# Side-chain edits to a minibinder against sigma-70

The target was RNA polymerase subunit sigma-70 from Sphingobacteriaceae.

Target sequence: MTTYRSYTDHELLALLKTNDESAYKEIYNRFWFVLYGHAKRMLTDDEDAEDVVQDVFLTLWTKSEIIDLKTSLSSYLYTVVRNKIFDRFDHAKVKSKYIASLEKFIERGNYEADFLIREKQLHELIQQEINCLPEKMREIFKLSRHSNLSYQEIAEQLGVSEGVVRNQVSRALKILRSKFGIAILIYYYLN

Starting binder: MSIYKELFEIAEKIAEKLNLDQLKDAMYIFFEEADEVDDPEEKILLKSLGEKLKFFYDERKKKQ

The predicted pose of the binder on its target:
């Protein structure tokens, strides 16, 4: 049936929610190679990449009724590919490192007052390290964090190249990452 | 919940705080940091955040 090729991704997903196998096959034909390409960049073994993509389509089929697209179908499928790839690594080791990095900045449960105190102490420690950065790097880093300016706009304001701004921010973040872990990158953008 | 769902929510919150040009800057930072770290799990995590930010950037750019 040639009509399935003319359907939008949104229309195909709506049909998939009614258990339409032809809609599923069309989505598979549209996205398999693109998703395989993404999986292959993260995984060197062709069989692992194929397995990940097959798992993605199994997930699409089994969970189609509960999928609520806030973005495009391609966006959803891409997110599922990444989740499947991450699940293939040592989940306990990665989860432990990831959670420890984030919990310094996010506290939950019955100690919210204690959480606010620890957040203030962590913020002060981060500010102390920012103040220890070389003067030029510190100025650029503070502008990048506390203004609505892009790197290009900061570069224009300071009379330097965008490459210099990006390099200085990257170097500052590397210094901070060495002391606080990779969670500092998340902290930098959420605070 | 899976760690990837948490990462997607984190990337979404970051993207919400940034204008389009800042979002481009942020995704480059995550990719550059992913290239710098030696730990393969940290590398994957940072690449994942960078790719999710790139995703939000591309979607927002299409609406302009």
């Amino acid at each position: 049936m040639t009509t399935y090729r003319s359907y939008t991704d949104h229309e195909l997903l709506a049909l998939l929610k009614t258990n339409d196998e032809s809609a599923y096959k069309e989505i598979y034909n549209r996205f398999w190679f693109v998703l395989y390409g993404h999986a292959k960049r993260m995984l060197t073994d062709d069989e692992d990449a194929e397995d990940v993509v097959q798992d993605v389509f199994l997930t699409l089929w089994t969970k189609s009724e509960i999928i609520d697209l806030k973005t495009s179908l391609s966006s959803y499928l891409y997110t599922v590919v990444r989740n499947k790839i991450f699940d293939r690594f040592d989940h306990a080791k990665v989860k432990s490192k990831y959670i420890a990095s984030l919990e310094k900045f996010i506290e939950r449960g019955n100690y919210e007052a204690d959480f606010l105190i620890r957040e203030k102490q962590l913020h002060e420690l981060i500010q102390q390290e920012i103040n220890c950065l070389p003067e030029k790097m510190r100025e650029i880093f503070k502008l990048s964090r506390h203004s609505n300016l892009s790197y290009q706009e900061i570069a224009e304001q300071l009379g330097v190249s965008e490459g210099v701004v990006r390099n200085q921010v990257s170097r500052a973040l590397k210094i901070l990452r060495s002391k606080f872990g990779i969670a500092i990158l998340i902290y930098y953008y959420l605070n | 919940m899976s760690i990837y769902k948490e990462l997607f929510e984190i990337a979404e919150k970051i993207a919400e705080k940034l204008n389009l040009d800042q979002l481009k800057d942020a995704m480059y930072i995550f990719f550059e940091e992913a290239d710098e770290v030696d730990d393969p799990e940290e590398k994957i995590l940072l690449k994942s955040l960078g790719e999710k930010l790139k995703f939000f950037y591309d979607e927002r750019k299409k609406k302009q």

All structures and binding outcomes described here were predicted by computation, and none was measured in an assay.

## E32D and P40K

Binder E32, on helix 2, only grazed target R166 and S170, while P40, on helix 3, had no lasting target contact. Editing both was predicted to leave binding essentially unchanged, so the starting design remained the running best. D32 formed a salt bridge with target R166, and K40 formed one with target D48. Such exposed charge pairs may barely repay the cost of displacing water.

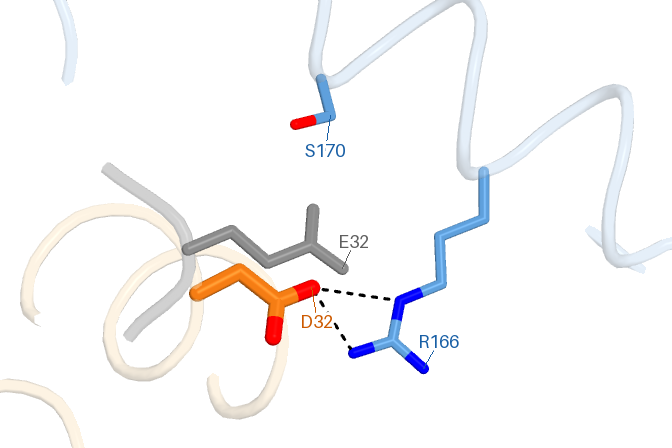
E32D beside target R166 and S170, with the old side chain gray, the new one orange and target residues blue. Dashes in these pictures mark polar contacts in a single prediction; the discussion ignores those that don't recur across predictions.

## F30V and E32R

F30, on helix 2, lay against target L185 and Y189, and E32 skimmed R166 and S170. The pair of edits was predicted to weaken binding sharply and was dropped. No reliable bound arrangement emerged. Valine may have been too small to cover the hydrophobic patch, and arginine may have been repelled by target R166.

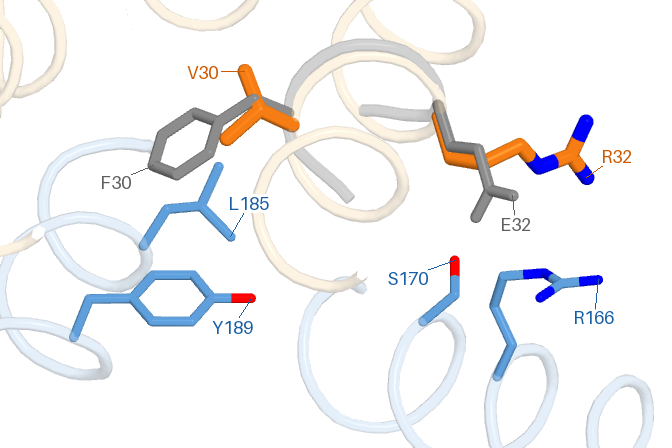
F30V and E32R overlaid on the earlier pose, with target R166, S170, L185 and Y189.

## K17L and E32Y

K17, on helix 1, rested on target L190, and E32 lay at the fringe of the interface. Binding was predicted to weaken, and neither edit was kept. The binder shifted, with L17 still on L190, Y32 against target S170 and binder K13 also reaching L190. These contacts did not explain the loss.

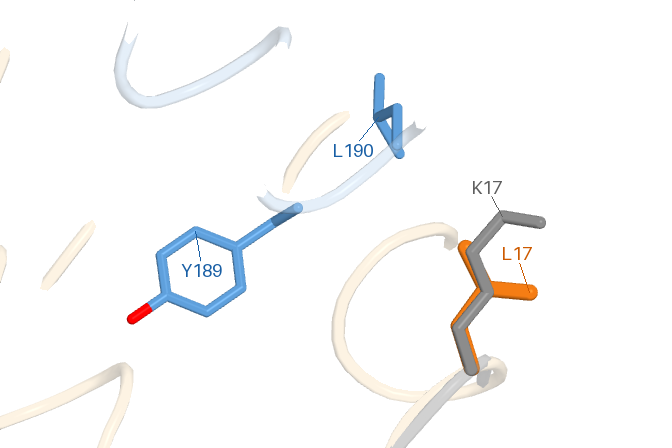
K17L with target Y189 and L190, the old binder overlaid on the new pose.

## D25G and E59D

D25, on helix 2, packed against target Y151 and hydrogen-bonded to its backbone, despite lying near the like-charged E162. E59, on helix 3, made no persistent contact. These edits were predicted to weaken binding and were discarded. The binder's placement became uncertain. Glycine removes the hydrogen-bonding side chain and tends to loosen helices, making D25G the likelier cause, though it was not tested alone.

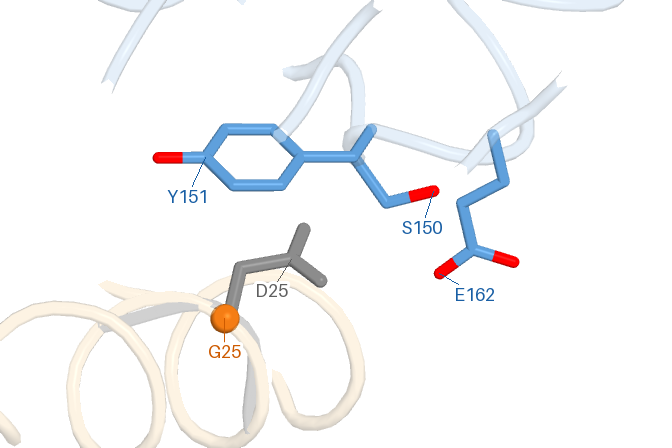
D25G overlaid on the earlier pose, with target S150, Y151 and E162.

## K17I and D39N

K17 touched target L190, whereas the binder's loop residue D39 had no regular partner. The running best stayed in place, since the edits were predicted to weaken binding. I17 still met L190 and N39 remained free, but the pose moved and binder I29 lost target S170. As with leucine, a more hydrophobic residue 17 brought no evident benefit.

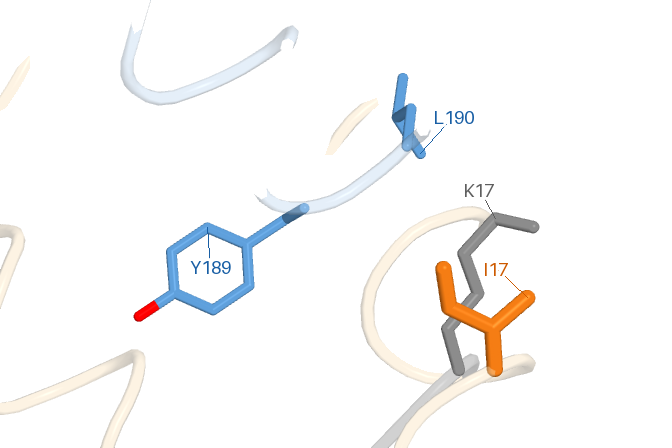
K17I beside target Y189 and L190.

## I10Q and E51A

I10, on helix 1, sat against target L102 and I186. E51, on helix 3, packed against target R82 and formed a salt bridge with it. Predicted binding weakened, and the variant was set aside. It had no dependable pose. Either a polar amide among hydrophobic side chains or the loss of the charge pair could have been responsible.

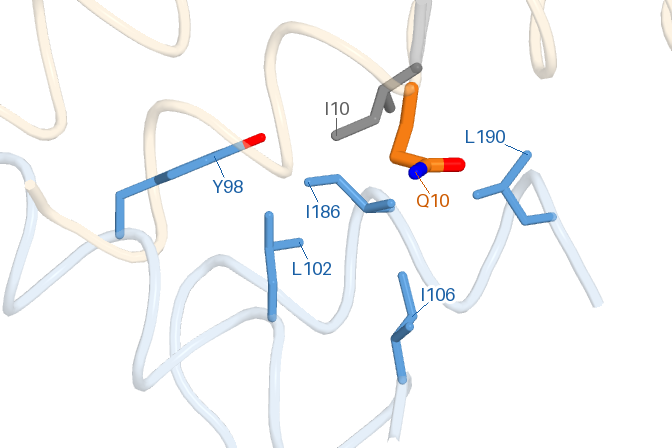
I10Q overlaid on the earlier pose, with target residues including L102, I106 and I186.

## L18F and D39L

Both edits fell in binder loops, where L18 touched target Y189 and D39 had no steady contact. They were predicted to weaken binding greatly and were rejected. The complex could not be modelled with confidence. Phenylalanine may have crowded Y189, or leucine may have disturbed the loop leading into helix 3.

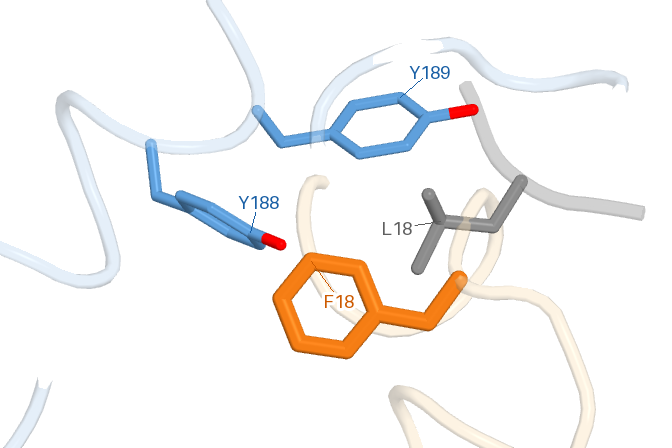
L18F beside target Y188 and Y189.

## D21K

D21, on helix 2, just brushed target S150. Reversing its charge was predicted to strengthen binding, and this variant became the running best. K21 packed against S150 and formed a salt bridge with target E153. Elsewhere, binder E36 gained a salt bridge with target R177, while I29 lost S170. The gain belonged to this single edit, probably because a long, positive side chain complemented an acidic neighbor that aspartate would repel.

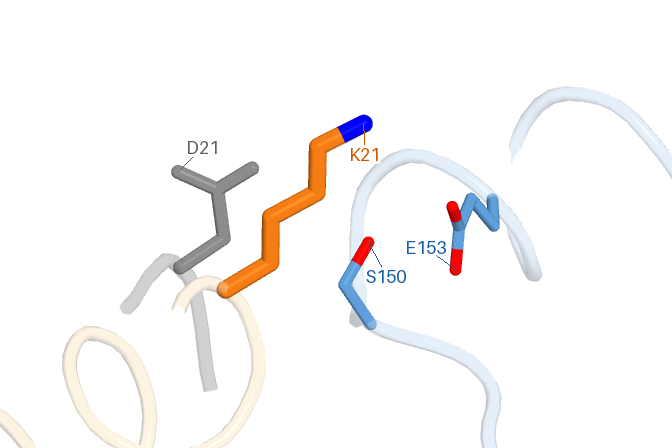
D21K with target S150 and E153.

## E42D and L45F

On helix 3, E42 lay against target Y98 and I182, and L45 against L102 and I182. A large weakening of binding was predicted, so neither edit went forward. D42 retained only I182, while F45 touched F86, I182 and I186. The binder moved, gaining contacts through Y4 and K5 but losing the K17 contact with target L190 and the hydrogen bonds from N19 and Q22 to the backbone of target N148 and S147. The larger ring may have levered it out of position.

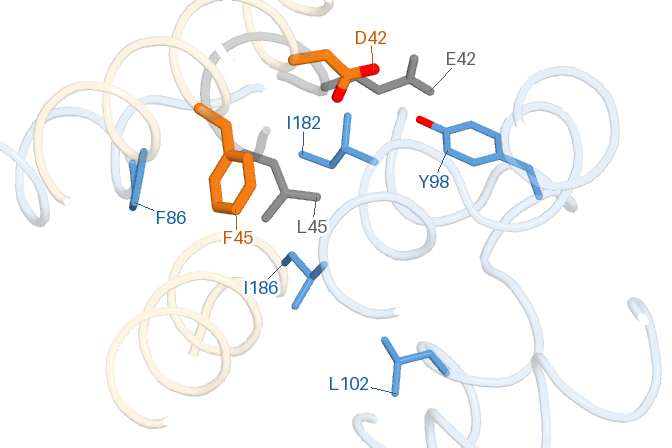
L45F and E42D with target F86, Y98, L102, I182 and I186.

## D39Q and I44L

D39 still had no stable partner, while I44, on helix 3, touched target M42 and F86. The edits were predicted to make little difference to binding, and the running best was retained. Neither new residue held a target contact, and binder E36 lost its salt bridge with R177. The packing at position 44 therefore seemed dispensable.

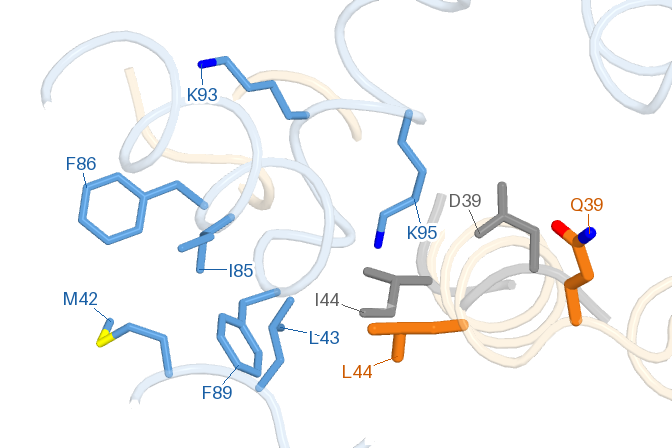
I44L and D39Q with target residues including M42, F86 and F89.

## I44Y

This trial changed only I44, the neighbor of target M42 and F86. Predicted binding stayed about level, and the edit was not adopted. The pose shifted, leaving Y44 without a lasting contact, which again suggested that this position contributed little.

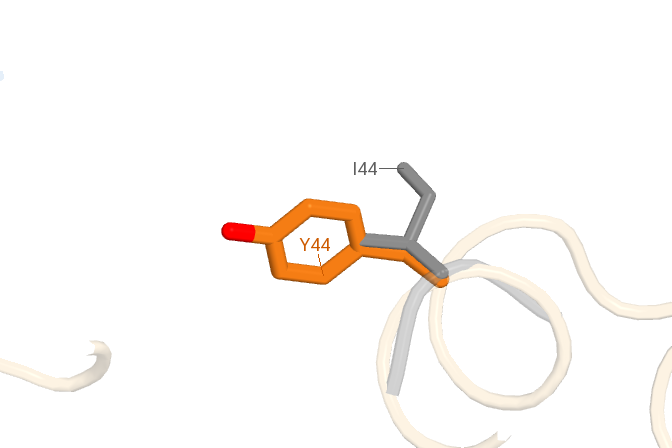
I44Y with the old binder overlaid on the new pose and no target residue near enough to draw.

## E33Q and E41N

E33, on helix 2, formed a salt bridge with target R177 and touched L185. E41, on helix 3, rested against target F89 and K93. Replacing both acids with amides was predicted to strengthen binding, giving a new running best that also carried D21K.

Q33 kept L185 and hydrogen-bonded to R177 and to both the side chain and backbone of target S170. N41 packed against target V94, and binder I29 traded L173 for S170. Glutamine can donate as well as accept hydrogen bonds, and neutral amides are cheaper to bury than acids. Either edit could have supplied the gain.

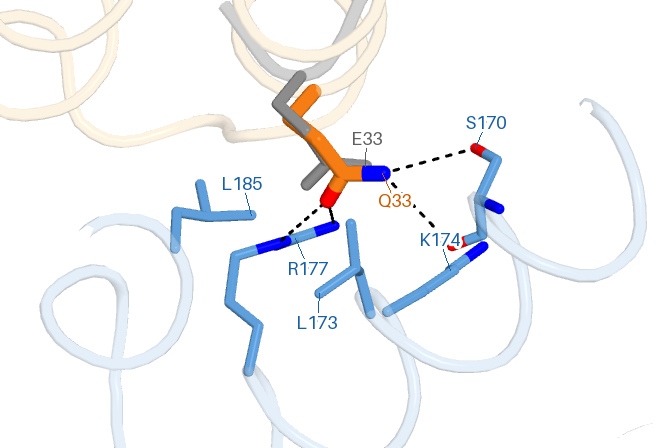
E33Q with target S170, L173, K174, R177 and L185.

## A26I and E36Q

On helix 2, A26 touched target Y189 and E36 formed a salt bridge with R177. This combination was predicted to weaken binding and was not kept. I26 stayed on Y189 and Q36 hydrogen-bonded to target S170 and R177, but the binder shifted and its I29 lost S170. Isoleucine may have been too bulky, or the new hydrogen bonds may not have made up for the lost charge pair.

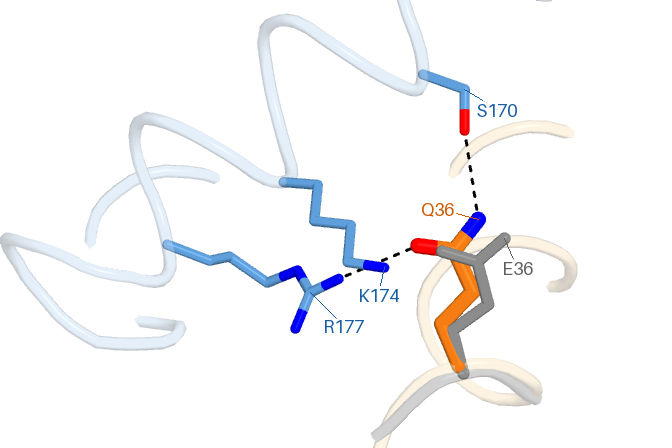
E36Q with target S170, K174 and R177, the old binder overlaid on the new pose.

## Q22Y and I44H

Q22, on helix 2, hydrogen-bonded to the backbone of target S147 and L149 and packed against N148 and L149. I44 now touched target F89. Binding was predicted to weaken substantially, and both edits were abandoned. In a shifted pose, Y22 kept only its packing on L149, H44 had no steady partner, and binder E42 lost target Y98. Since position 44 had tolerated other edits, the lost hydrogen bonds to the target loop were the more plausible cause.

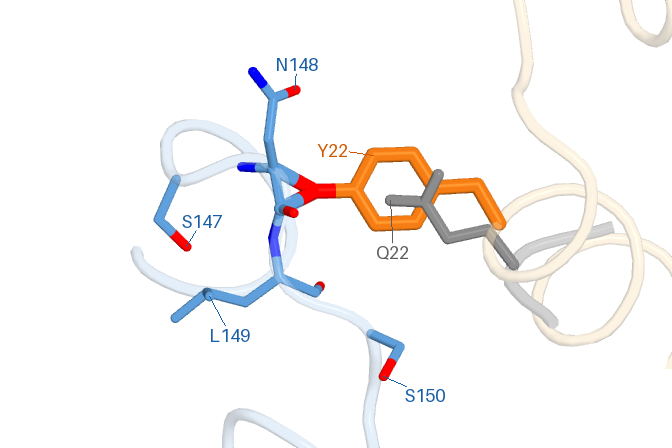
Q22Y with target S147, N148, L149 and S150.

## K17Y and F30E

K17 leaned on target L190, and F30 covered L185, I186 and Y189. The edits were predicted to weaken binding severely and were discarded. No convincing pose was found. Glutamate would place a charge on a hydrophobic patch, a likely penalty, although Y17 may also have contributed.

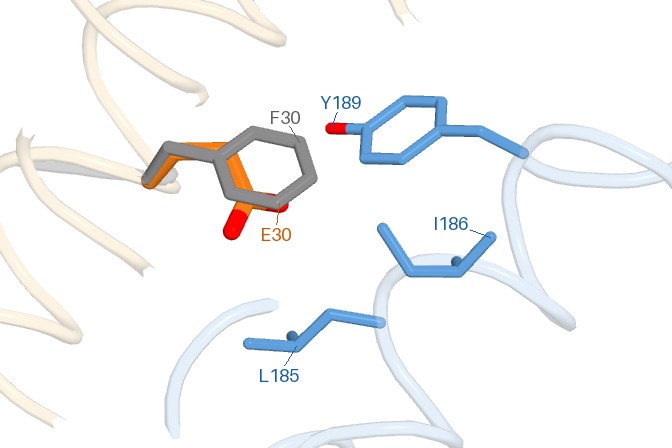
F30E overlaid on the earlier pose, with target L185, I186 and Y189.

## I3N and I29W

I3, on helix 1, touched target H91, while I29, on helix 2, lay against Y151 and S170. Predicted binding became much weaker, leaving the running best unchanged. The binder had no well-defined placement. Tryptophan may not have fitted the space at position 29, and asparagine would have given up hydrophobic packing at position 3.

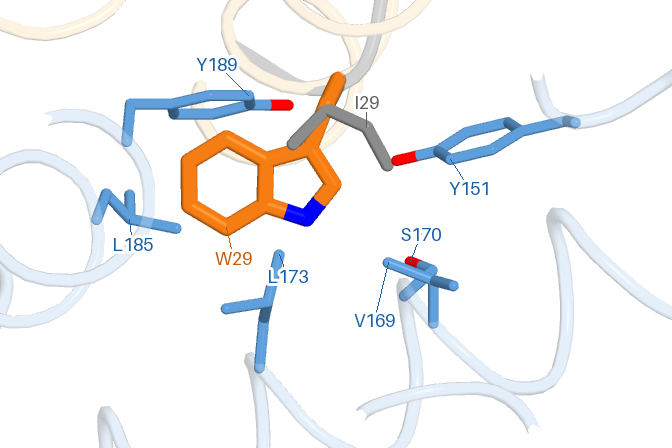
I29W overlaid on the earlier pose, with target residues including Y151, S170 and L173.

## E32V and L46K

E32 made glancing contact with target R166 and S170, and L46, on helix 3, packed against I182 and L185. Together the edits were predicted to weaken binding markedly, and they were dropped. No trustworthy pose resulted. Burying lysine against hydrophobic residues was a plausible cause, though an effect of V32 could not be excluded.

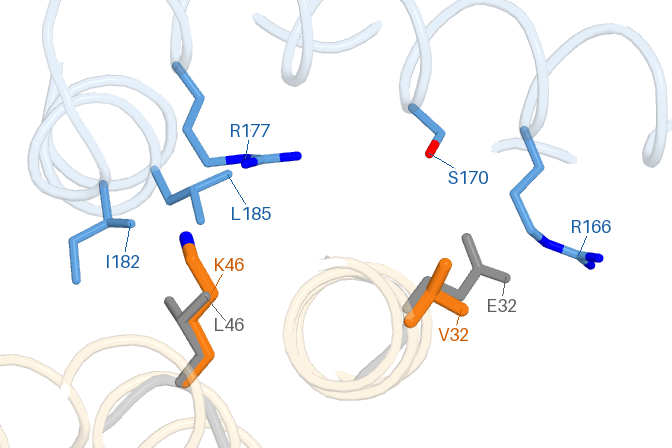
L46K and E32V overlaid on the earlier pose, with target R166, S170, R177, I182 and L185.

## Q22R and I29Q

Q22 held the target's S147–L149 loop through packing and backbone hydrogen bonds, and I29 touched target Y151 and S170. The edits were predicted to strengthen binding, and both joined the running best.

R22 hydrogen-bonded to target N148 and the backbone of S144, and packed along N148, L149 and S150. Q29 hydrogen-bonded to Y151 and S170 while packing against S170 and L173. Binder K47 reached target M42, and Q33 lost its bond to the S170 side chain. Unlike the aromatic residues tried at these positions, both side chains were flexible and polar, which probably let them reach nearby hydrogen-bonding partners. Their separate contributions were not resolved.

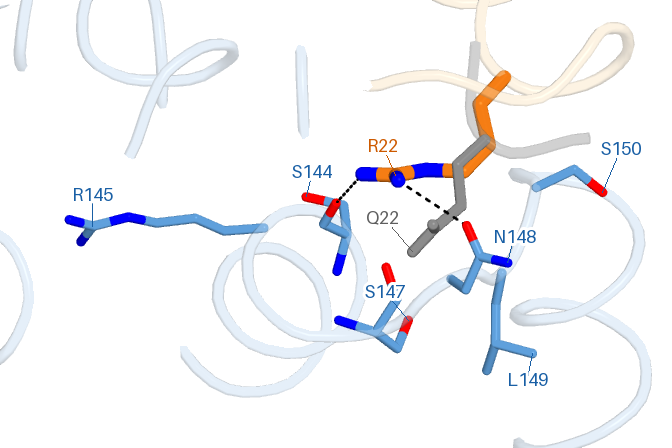
Q22R with target S144, R145, S147, N148, L149 and S150.

## The final design

The best design overall carried D21K, Q22R, I29Q, E33Q and E41N. It was predicted to bind far more strongly than the starting design, with a confidently modelled interface.

Final binder: MSIYKELFEIAEKIAEKLNLKRLKDAMYQFFEQADEVDDPNEKILLKSLGEKLKFFYDERKKKQ

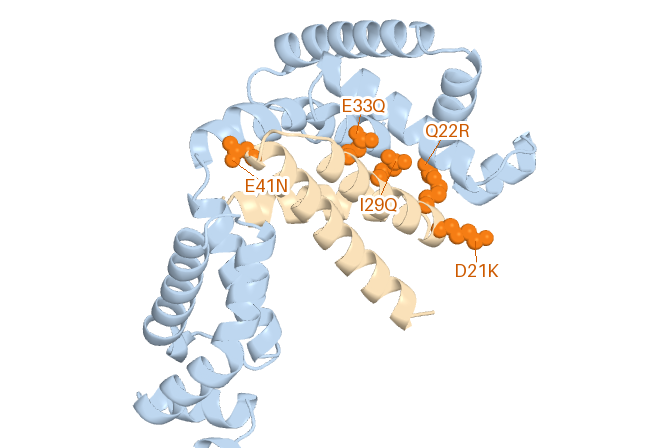
The final complex, with the target pale blue, the binder pale orange and side chains that differ from the start as orange spheres.

## What this target wants from a binder

The predictions favored preserving hydrophobic contact with target I182, L185, I186, Y189 and L190. Binder I10, L18, A26, F30, L45 and L46 supplied much of it, and variants that changed their size or polarity fared worse, although each also carried another edit.

Beside that patch, the predictions favored polar side chains on helix 2. The clearest case was lysine at 21, facing target E153. The others came from paired edits: arginine at 22 along the target's N148–S150 loop, glutamines at 29 and 33 near target Y151, S170 and R177, and, on helix 3, asparagine at 41 by target V94. Binder D25 and E51 appeared worth retaining for target Y151 and R82, while position 44 accepted leucine or tyrosine with little predicted effect.

The predictions argued against charges on the hydrophobic patch, bulky rings at 18, 22, 29 or 45, and replacing K17 with a hydrophobic residue. New contacts alone were a poor guide, since several variants gained them while shifting the binder and weakening predicted binding.